# A minibinder against a DUF4240 domain from Glutamicibacter

An arginine stands on one of the target's helices, a positive charge on a protein rich in acidic residues. Around it lie small helical side chains, a lysine, a glutamate and a loop carrying tyrosine, prolines and serines. This is our site, on a DUF4240 domain-containing protein from Glutamicibacter.

Here is the target: MEQGQFWDIISRSLEVSDGSIERQAAELEDILADLPPVQVASFNARFVSKNLELYSWELWGAAYVLYGGCSDDCFEYLRSWVVGQGQDYFKAVQRDPHTLDNGRLSFAFESDEAEWLSYVGEDAYLRASDGRDLYEDYPQSPSTIAVGEPSGTAWDEETVESLFPDLSPLP

And here is the 67-residue minibinder we start from: MKYEDLTDNEKIDLDVFIDEFQEGNISAEELIEIAKEYGISLDDLIAAESSGDVDLDPEFLEELKNN

This is the structural model for those sequences.
Amino acid sequence: MEQGQFWDIISRSLEVSDGSIERQAAELEDILADLPPVQVASFNARFVSKNLELYSWELWGAAYVLYGGCSDDCFEYLRSWVVGQGQDYFKAVQRDPHTLDNGRLSFAFESDEAEWLSYVGEDAYLRASDGRDLYEDYPQSPSTIAVGEPSGTAWDEETVESLFPDLSPLP
Amino acid sequence: MKYEDLTDNEKIDLDVFIDEFQEGNISAEELIEIAKEYGISLDDLIAAESSGDVDLDPEFLEELKNN
């Protein structure tokens, strides 16, 4: 799957989401389930890779300030949501974590839906392959597995707010 | 080895590293060393682009050729 096709699929799902993670995940699953299973695996590998590109102490710090805390799982789901917002937003957040607060962020984490984008590739593969498991057929590689530690310099809870003086906690 | 002789999983992995190179996340030297671990030489990468099996923009293809 080409990178342009990856982002086109993301954009199509975003257009119908109306700010709903549930709607976007459902549309992504429907689009991907109509592809050959190898193309679903290729999409998922790219999605996970883009999620891992956001795995930084700086972005986690911004999320921590905005939410008043952010667990490992919360941060993973946030990164998937950022990928789901499309290529331009992904690149803007990657360059400047202050871009993370775009007025829709609190909506993304008010429901049980937060994790759905992170699993859409697995759910779509199950459908496209008529009942096969994605990671059994396509074992994760170093390029698609979190390598334990975020990039950049770790912060601590006492000082993280001082790193983001222009961010305010979400309501 | 030819890119087309890789398994589908190996192709997916290498394609992600090619993207990482074009995004500036890894160097040309790093991509070449990674490809070598899959049995793919620099000449094999260039041939794969030429056949349309991998997607490399002209500026990045030239960077690889000059390494």
């Amino acid at each position: 799957m080409e990178q342009g096709q990856f982002w086109d699929i993301i954009s199509r799902s975003l257009e119908v989401s109306d700010g709903s993670i549930e709607r976007q995940a459902a549309e992504l699953e429907d689009i991907l389930a109509d592809l050959p299973p190898v193309q679903v695996a290729s999409f998922n590998a790219r999605f996970v890779s883009k999620n891992l590109e956001l795995y930084s102490w700086e972005l986690w710090g911004a999320a921590y300030v905005l939410y008043g805390g952010c667990s490992d799982d919360c941060f993973e789901y946030l990164r998937s949501w950022v990928v789901g917002q499309g290529q331009d937003y992904f690149k803007a957040v990657q360059r400047d974590p202050h871009t993370l607060d775009n007025g829709r962020l609190s909506f993304a984490f008010e429901s049980d839906e937060a994790e759905w984008l992170s699993y859409v590739g697995e759910d779509a593969y199950l459908r496209a392959s008529d009942g096969r498991d994605l990671y059994e057929d396509y074992p994760q590689s170093p390029s698609t597995i979190a390598v334990g530690e975020p990039s950049g310099t770790a912060w601590d809870e006492e000082t993280v707010e001082s790193l983001f003086p222009d961010l305010s906690p979400l309501p | 080895m030819k890119y087309e002789d890789l398994t589908d999983n190996e192709k997916i992995d290498l394609d992600v590293f090619i993207d990482e190179f074009q995004e500036g996340n890894i160097s040309a030297e790093e991509l070449i060393e990674i490809a070598k671990e899959y049995g793919i030489s620099l000449d094999d990468l260039i041939a794969a682009e030429s056949s349309g099996d991998v997607d490399l923009d002209p500026e990045f293809l030239e960077e690889l050729k000059n390494n």

The binder lays its first helix across the site. Each variant makes one replacement in the parent sequence, meaning the best binder so far, and is compared with that parent. All structures and effects are computed, by comparing predicted interfaces, and none is measured.

## Facing the target's tyrosine loop

We begin with D13L, which underperforms in silico by a wide margin. In the parent, this helical aspartate forms a hydrogen bond with target S141. Leucine is similar in size, but its side chain cannot hydrogen bond, and the binder no longer finds a reliable placement. The position appears to need more than shape.

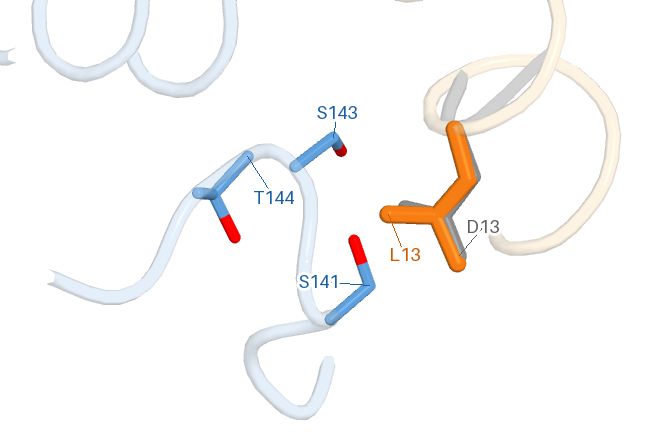
D13L laid onto the parent's pose near target S141, S143 and T144, with the old side chain gray, the new one orange and target residues blue. The close-ups each come from a single predicted structure, whose polar contacts are dashed; the description keeps to bonds found in a majority of the models.

One helical turn earlier, N9Q comes out ahead in the prediction. Asparagine and glutamine both rest against target Y138, so the contacts alone do not explain the gain. Perhaps the extra methylene fits the ring better, or it may help that glutamine is more at home in a helix. Q9 joins the parent sequence.

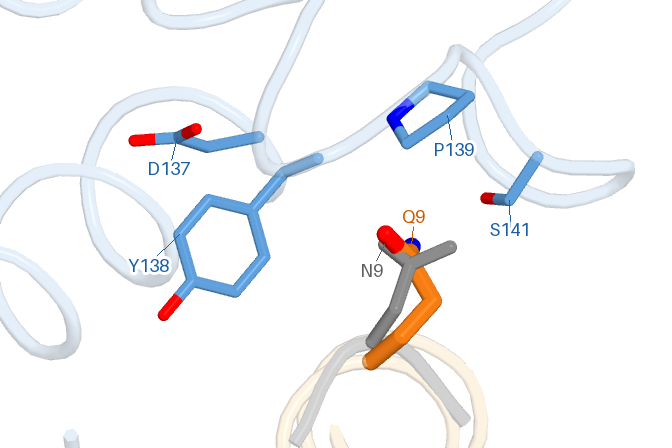
N9Q beside target D137, Y138, P139 and S141.

D13R is strongly disfavored by the calculation. Where aspartate offers target S141 a compact hydrogen bond acceptor, arginine brings a long, positively charged donor, and the docking becomes uncertain. Polarity alone does not seem to be enough.

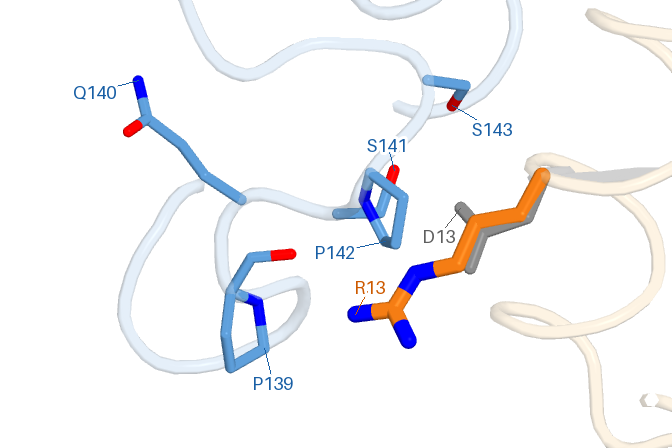
D13R laid onto the parent's pose, along the target loop from P139 to S143.

## The end of the helix and the target's charged patch

N25V, in the binder loop just past the helix, is predicted to stabilize the complex. Asparagine forms a hydrogen bond with target E53, whereas valine nestles against both E53 and target I145. Elsewhere, binder D13 and V16 now touch target P142 and binder F17 reaches target T144, while binder E23 loses its hydrogen bond to target Q3. A small hydrophobic group plausibly helps seat the binder against the target loop. We carry V25 forward.

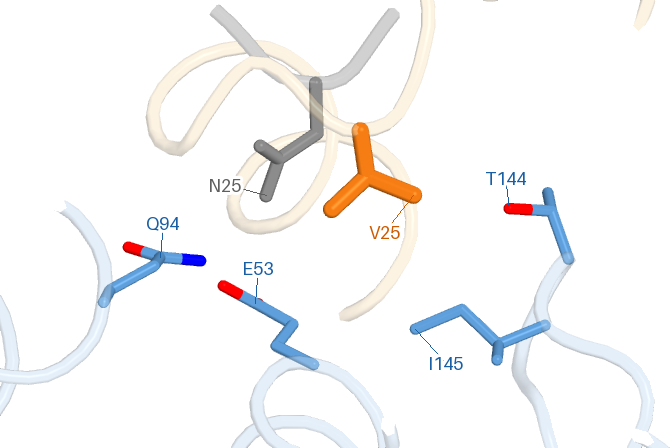
N25V among target E53, Q94, T144 and I145.

Back on the helix, D15E comes out level with the parent. Both acids form a salt bridge with target R46, our opening arginine, and the longer glutamate adds hydrogen bonds to target S42 and the backbone of target M1. Meanwhile binder F17 loses touch with target S143, and binder E23 with target E53. Gains and losses may cancel, and D15 stays.

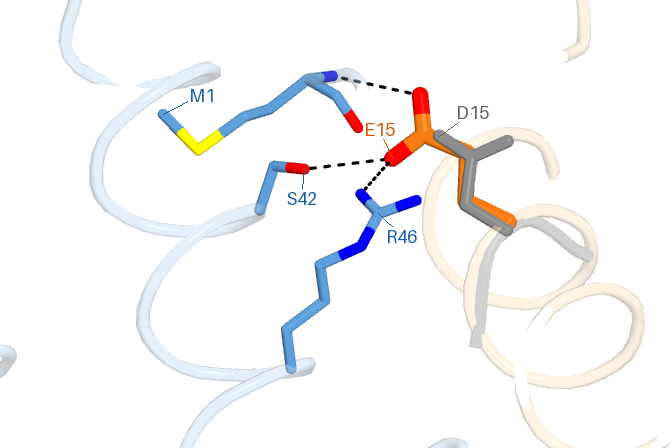
D15E with target M1, S42 and R46.

With E23Q, the prediction falls far behind. This may surprise you, because the parent's glutamate lies against target E53, one negative charge beside another, and glutamine turns that encounter into a hydrogen bond. But the binder shifts. Its Q9 leaves target Q140, its F17 leaves target S143, and its D19 loses a salt bridge to target K50. With that lysine nearby, the charge at position 23 may be more useful than it looks.

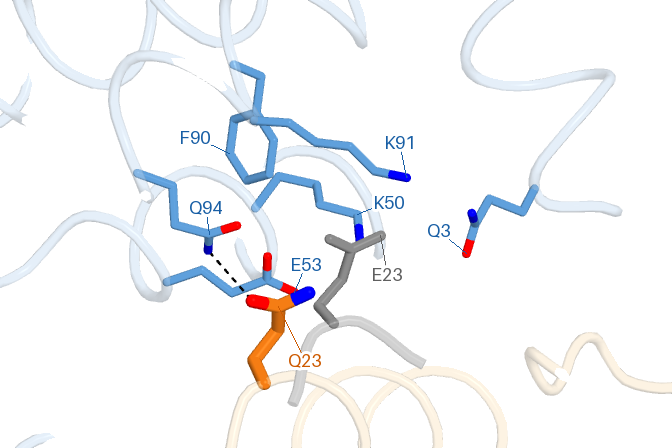
E23Q with target Q3, K50, E53, F90, K91 and Q94.

## The middle of the helix

D19L is predicted to destabilize the complex severely. The parent's aspartate touches target Q3 and forms salt bridges with target R46 and K50. Leucine offers those positive charges no partner, which probably explains why no dependable binding arrangement emerges.

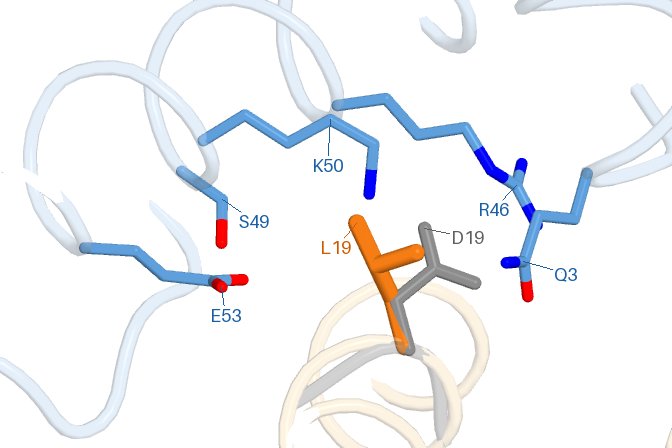
D19L laid onto the parent's pose, facing target Q3, R46, S49, K50 and E53.

Next door, E20F also underperforms badly in silico. Glutamate here forms hydrogen bonds with target S49, S143 and T144, including the T144 backbone, tying a target helix to the loop beside it. A phenyl ring can supply none of these, and the binder's position becomes uncertain.

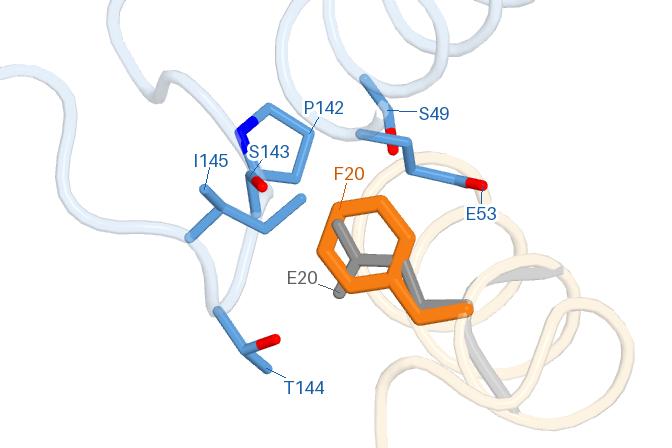
E20F laid onto the parent's pose, near target S49, E53 and P142 to I145.

The calculation heavily disfavors D19T. Threonine is small and polar, but it lacks the charge that pairs aspartate with target R46 and K50, and it keeps no consistent contact with the target. The binder moves, separating its Q9 from target Q140, its E20 from target S49 and its E23 from target E53. Taken with the leucine result, this suggests that charge matters at position 19.

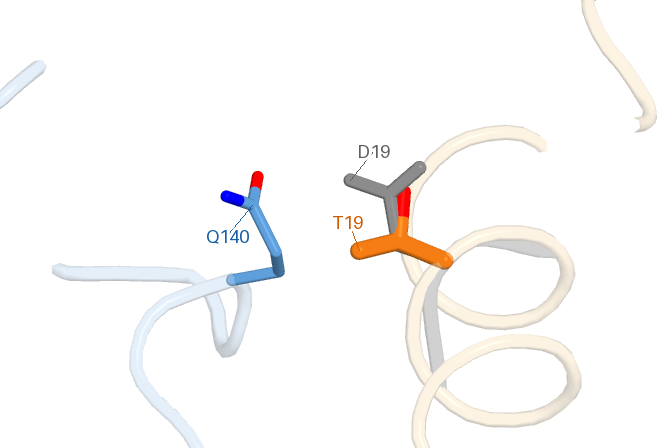
D19T near target Q140, with the parent binder laid onto the new pose.

E20W comes out far behind in the prediction. Tryptophan has a ring NH that can donate a hydrogen bond, but it cannot stand in for a carboxylate accepting them from target S49, S143 and T144. Again the binder cannot be placed with any assurance. Both aromatics are probably too bulky and too nonpolar for this spot.

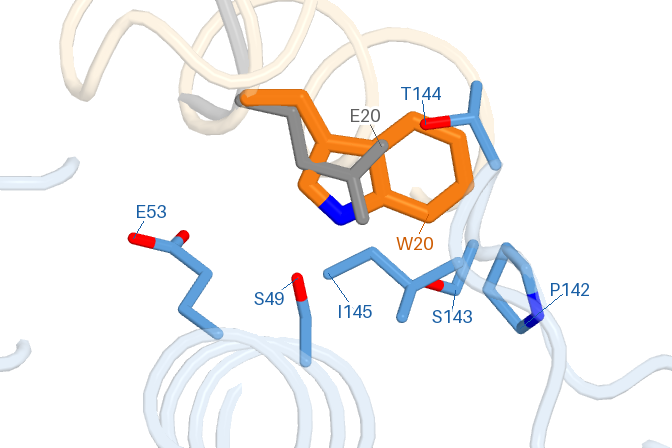
E20W laid onto the parent's pose, near target S49, E53 and P142 to I145.

## Around target E53

V25L underperforms the parent in silico. Leucine touches the same target residues as valine, E53 and I145, and the differences appear elsewhere. Binder Q9 gains a hydrogen bond to the target P139 backbone, and binder D13 one to target S141. However, Q9 leaves target Q140, binder V16 leaves target P142, and binder D19 loses target K50. The larger side chain may nudge the helix, though these mixed changes give no clear cause.

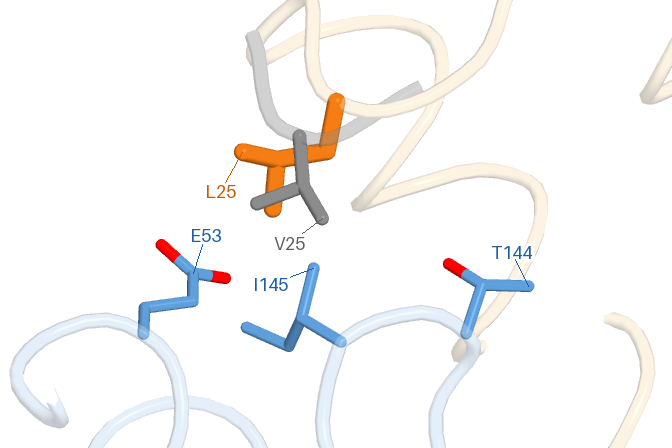
V25L against target E53, T144 and I145.

E23D is favored by the calculation. Like glutamate, aspartate lies against target E53 despite their shared charge, but the shorter acid also forms a salt bridge with target K50. Binder Q9 and D13 gain hydrogen bonds to the target P139 backbone and S141. In exchange, binder Q9, V16 and E20 give up contacts with target Q140, P142 and S49, respectively.

Much of that rearrangement also accompanies V25L, so the new salt bridge is the likelier source of the gain. That reading fits the poor showing of neutral glutamine here. D23 enters the parent sequence.

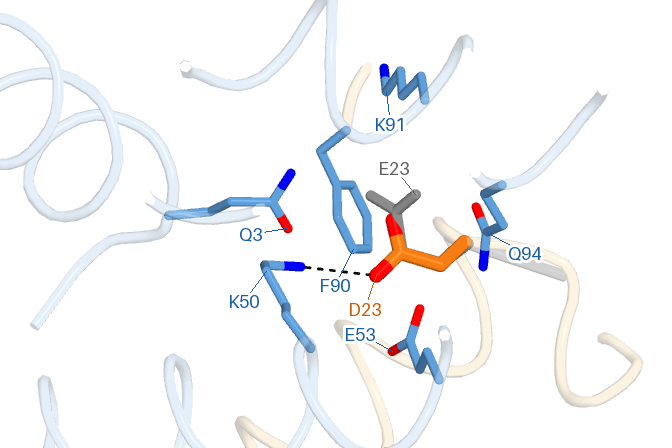
E23D with target Q3, K50, E53, F90, K91 and Q94.

## Between the target helix and its loop

I12L is predicted to destabilize the complex sharply. The binder's isoleucine fits among target A41, S42 and Y138, while with leucine there is no trustworthy pose to inspect. The two are isomers, differing only in where they branch, so this hydrophobic contact seems to depend on precise shape.

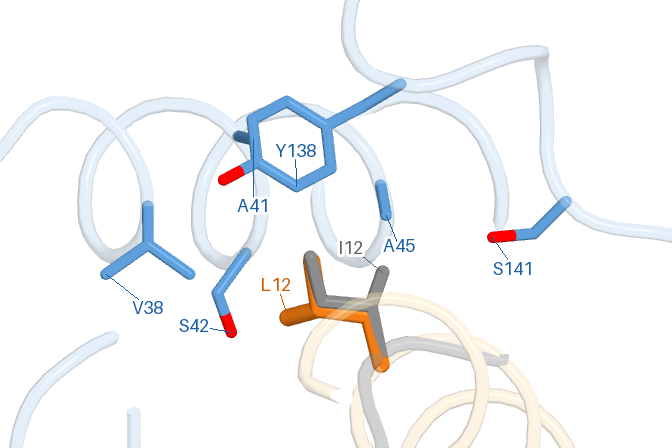
I12L laid onto the parent's pose, among target V38, A41, S42, A45, Y138 and S141.

On the current parent, D13L once more comes out far behind in the prediction. Aspartate now lies against target S141 and P142, with a hydrogen bond to the serine. Leucine instead meets target S49 and L52, with the binder docked differently. The replacements gathered along the way do not make this aspartate dispensable.

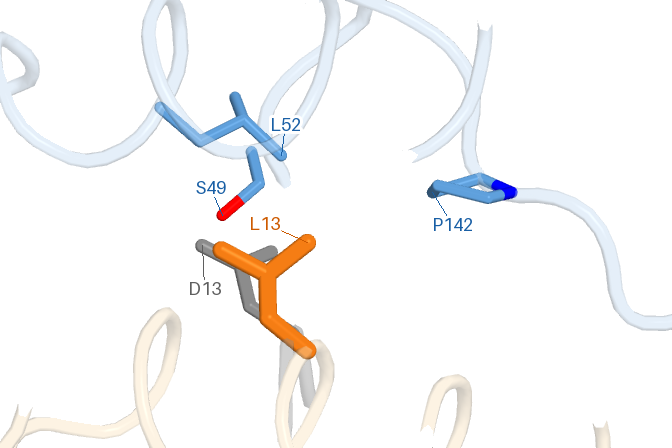
D13L with target S49, L52 and P142, the parent binder laid onto the new pose.

## The target's N terminus and the binder's aspartates

Q22E leaves the prediction essentially unchanged. Near the end of the binder helix, either side chain forms a hydrogen bond with target Q3, which may be why the added charge matters little. Binder D13 loses its hydrogen bond to target S141, and binder D55 its bond to the target G4 backbone, without evident cost. We keep Q22.

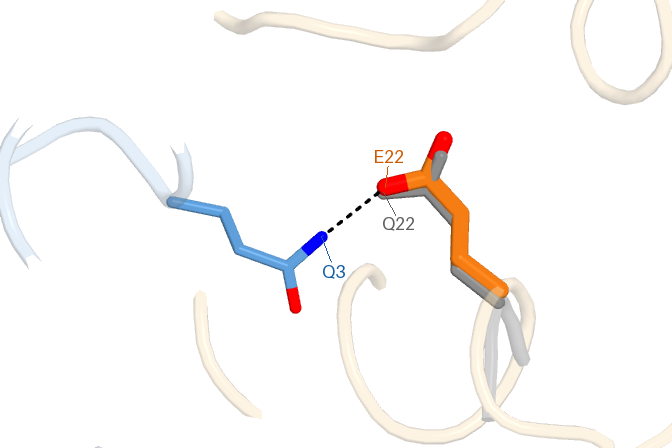
Q22E beside target Q3.

In a later binder loop, D55E performs about as well as the parent in silico. Aspartate forms a hydrogen bond with the backbone of target G4, close to the like charge of target E2. Glutamate keeps that bond, reaches the target Q3 backbone and touches E2, but the charges remain close. The extra contacts bring no clear benefit, and D55 stays.

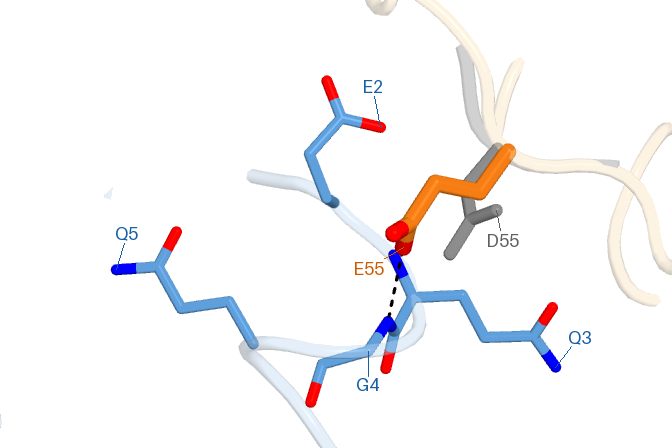
D55E beside target E2, Q3, G4 and Q5.

D13T is disfavored by a large margin in the calculation. Threonine can hydrogen bond, yet it does not take over aspartate's place at target S141 and P142. The binder docks another way, with the threonine only grazing target S49. Since Q22E loses the S141 bond harmlessly, aspartate's charge and shape probably count for more than that bond alone.

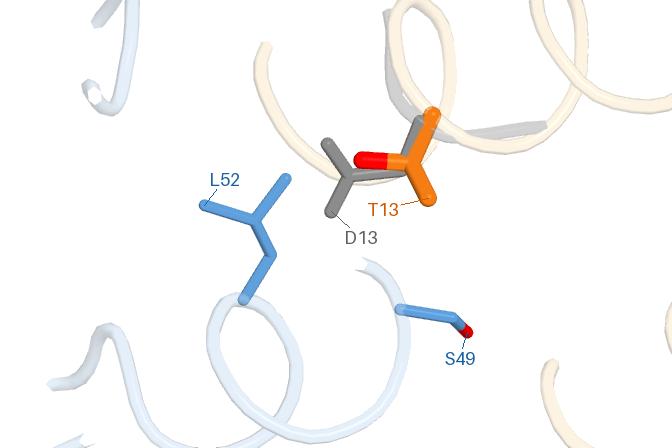
D13T near target S49 and L52, with the parent binder laid onto the new pose.

Made on the current parent, D19T again underperforms severely in silico. Aspartate here rests against target R46 and forms a salt bridge with it, while the threonine variant has no reliable placement. Even with binder D23 attending to target K50, the arginine appears to need its partner at position 19.

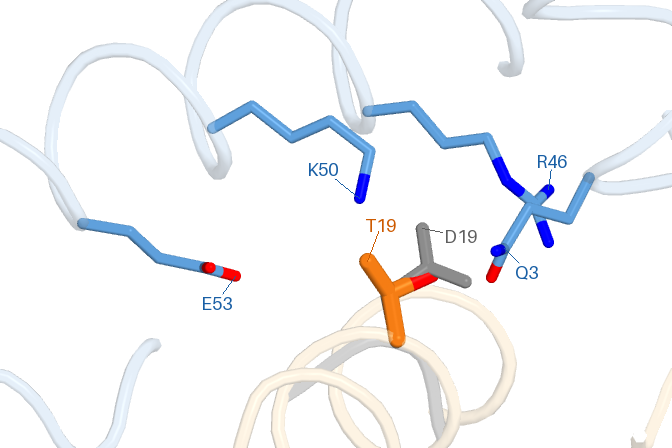
D19T laid onto the parent's pose, facing target Q3, R46, K50 and E53.

## What this target wants from a binder

The best design carries N9Q, N25V and E23D. It comes out far ahead of the starting binder in the prediction, and its interface is modelled with confidence.

Its sequence is: MKYEDLTDQEKIDLDVFIDEFQDGVISAEELIEIAKEYGISLDDLIAAESSGDVDLDPEFLEELKNN

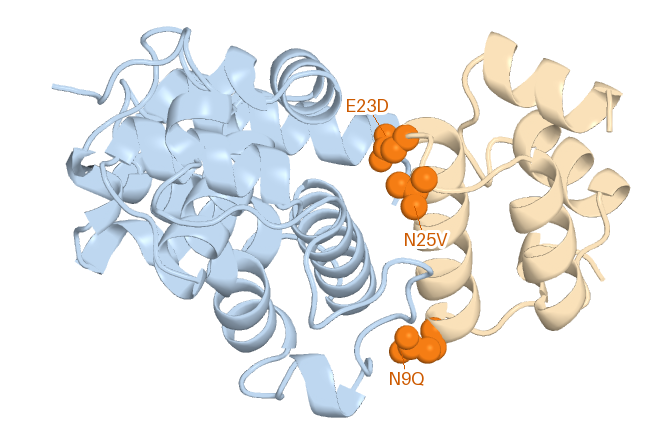
The whole final complex, with the target pale blue, the binder pale orange and the side chains that differ from the start as orange spheres.

The predictions favor a helix that presents acids in particular places. Binder D13 meets target S141 and P142, D19 pairs with target R46, and E20 forms hydrogen bonds with target S143 and T144. Every replacement tried at these positions removes the acid and fares far worse. At binder position 23, the short aspartate is preferred, reaching target K50 despite the nearby E53.

Around those acids, the predictions favor a close fit: binder I12 among target A41, S42 and Y138, Q9 against Y138, and V25 against target E53 and I145. Binder V16 and F17 add contacts with the target helix and loop, though neither is varied here. There is more freedom at binder positions 15 and 55, which accept either acid, and at 22, which accepts glutamine or glutamate.

What the calculation disfavors is removing the charge at binder positions 13, 19, 20 or 23, even to relieve an apparent repulsion, and substituting leucine for the β-branched side chains at 12 and 25.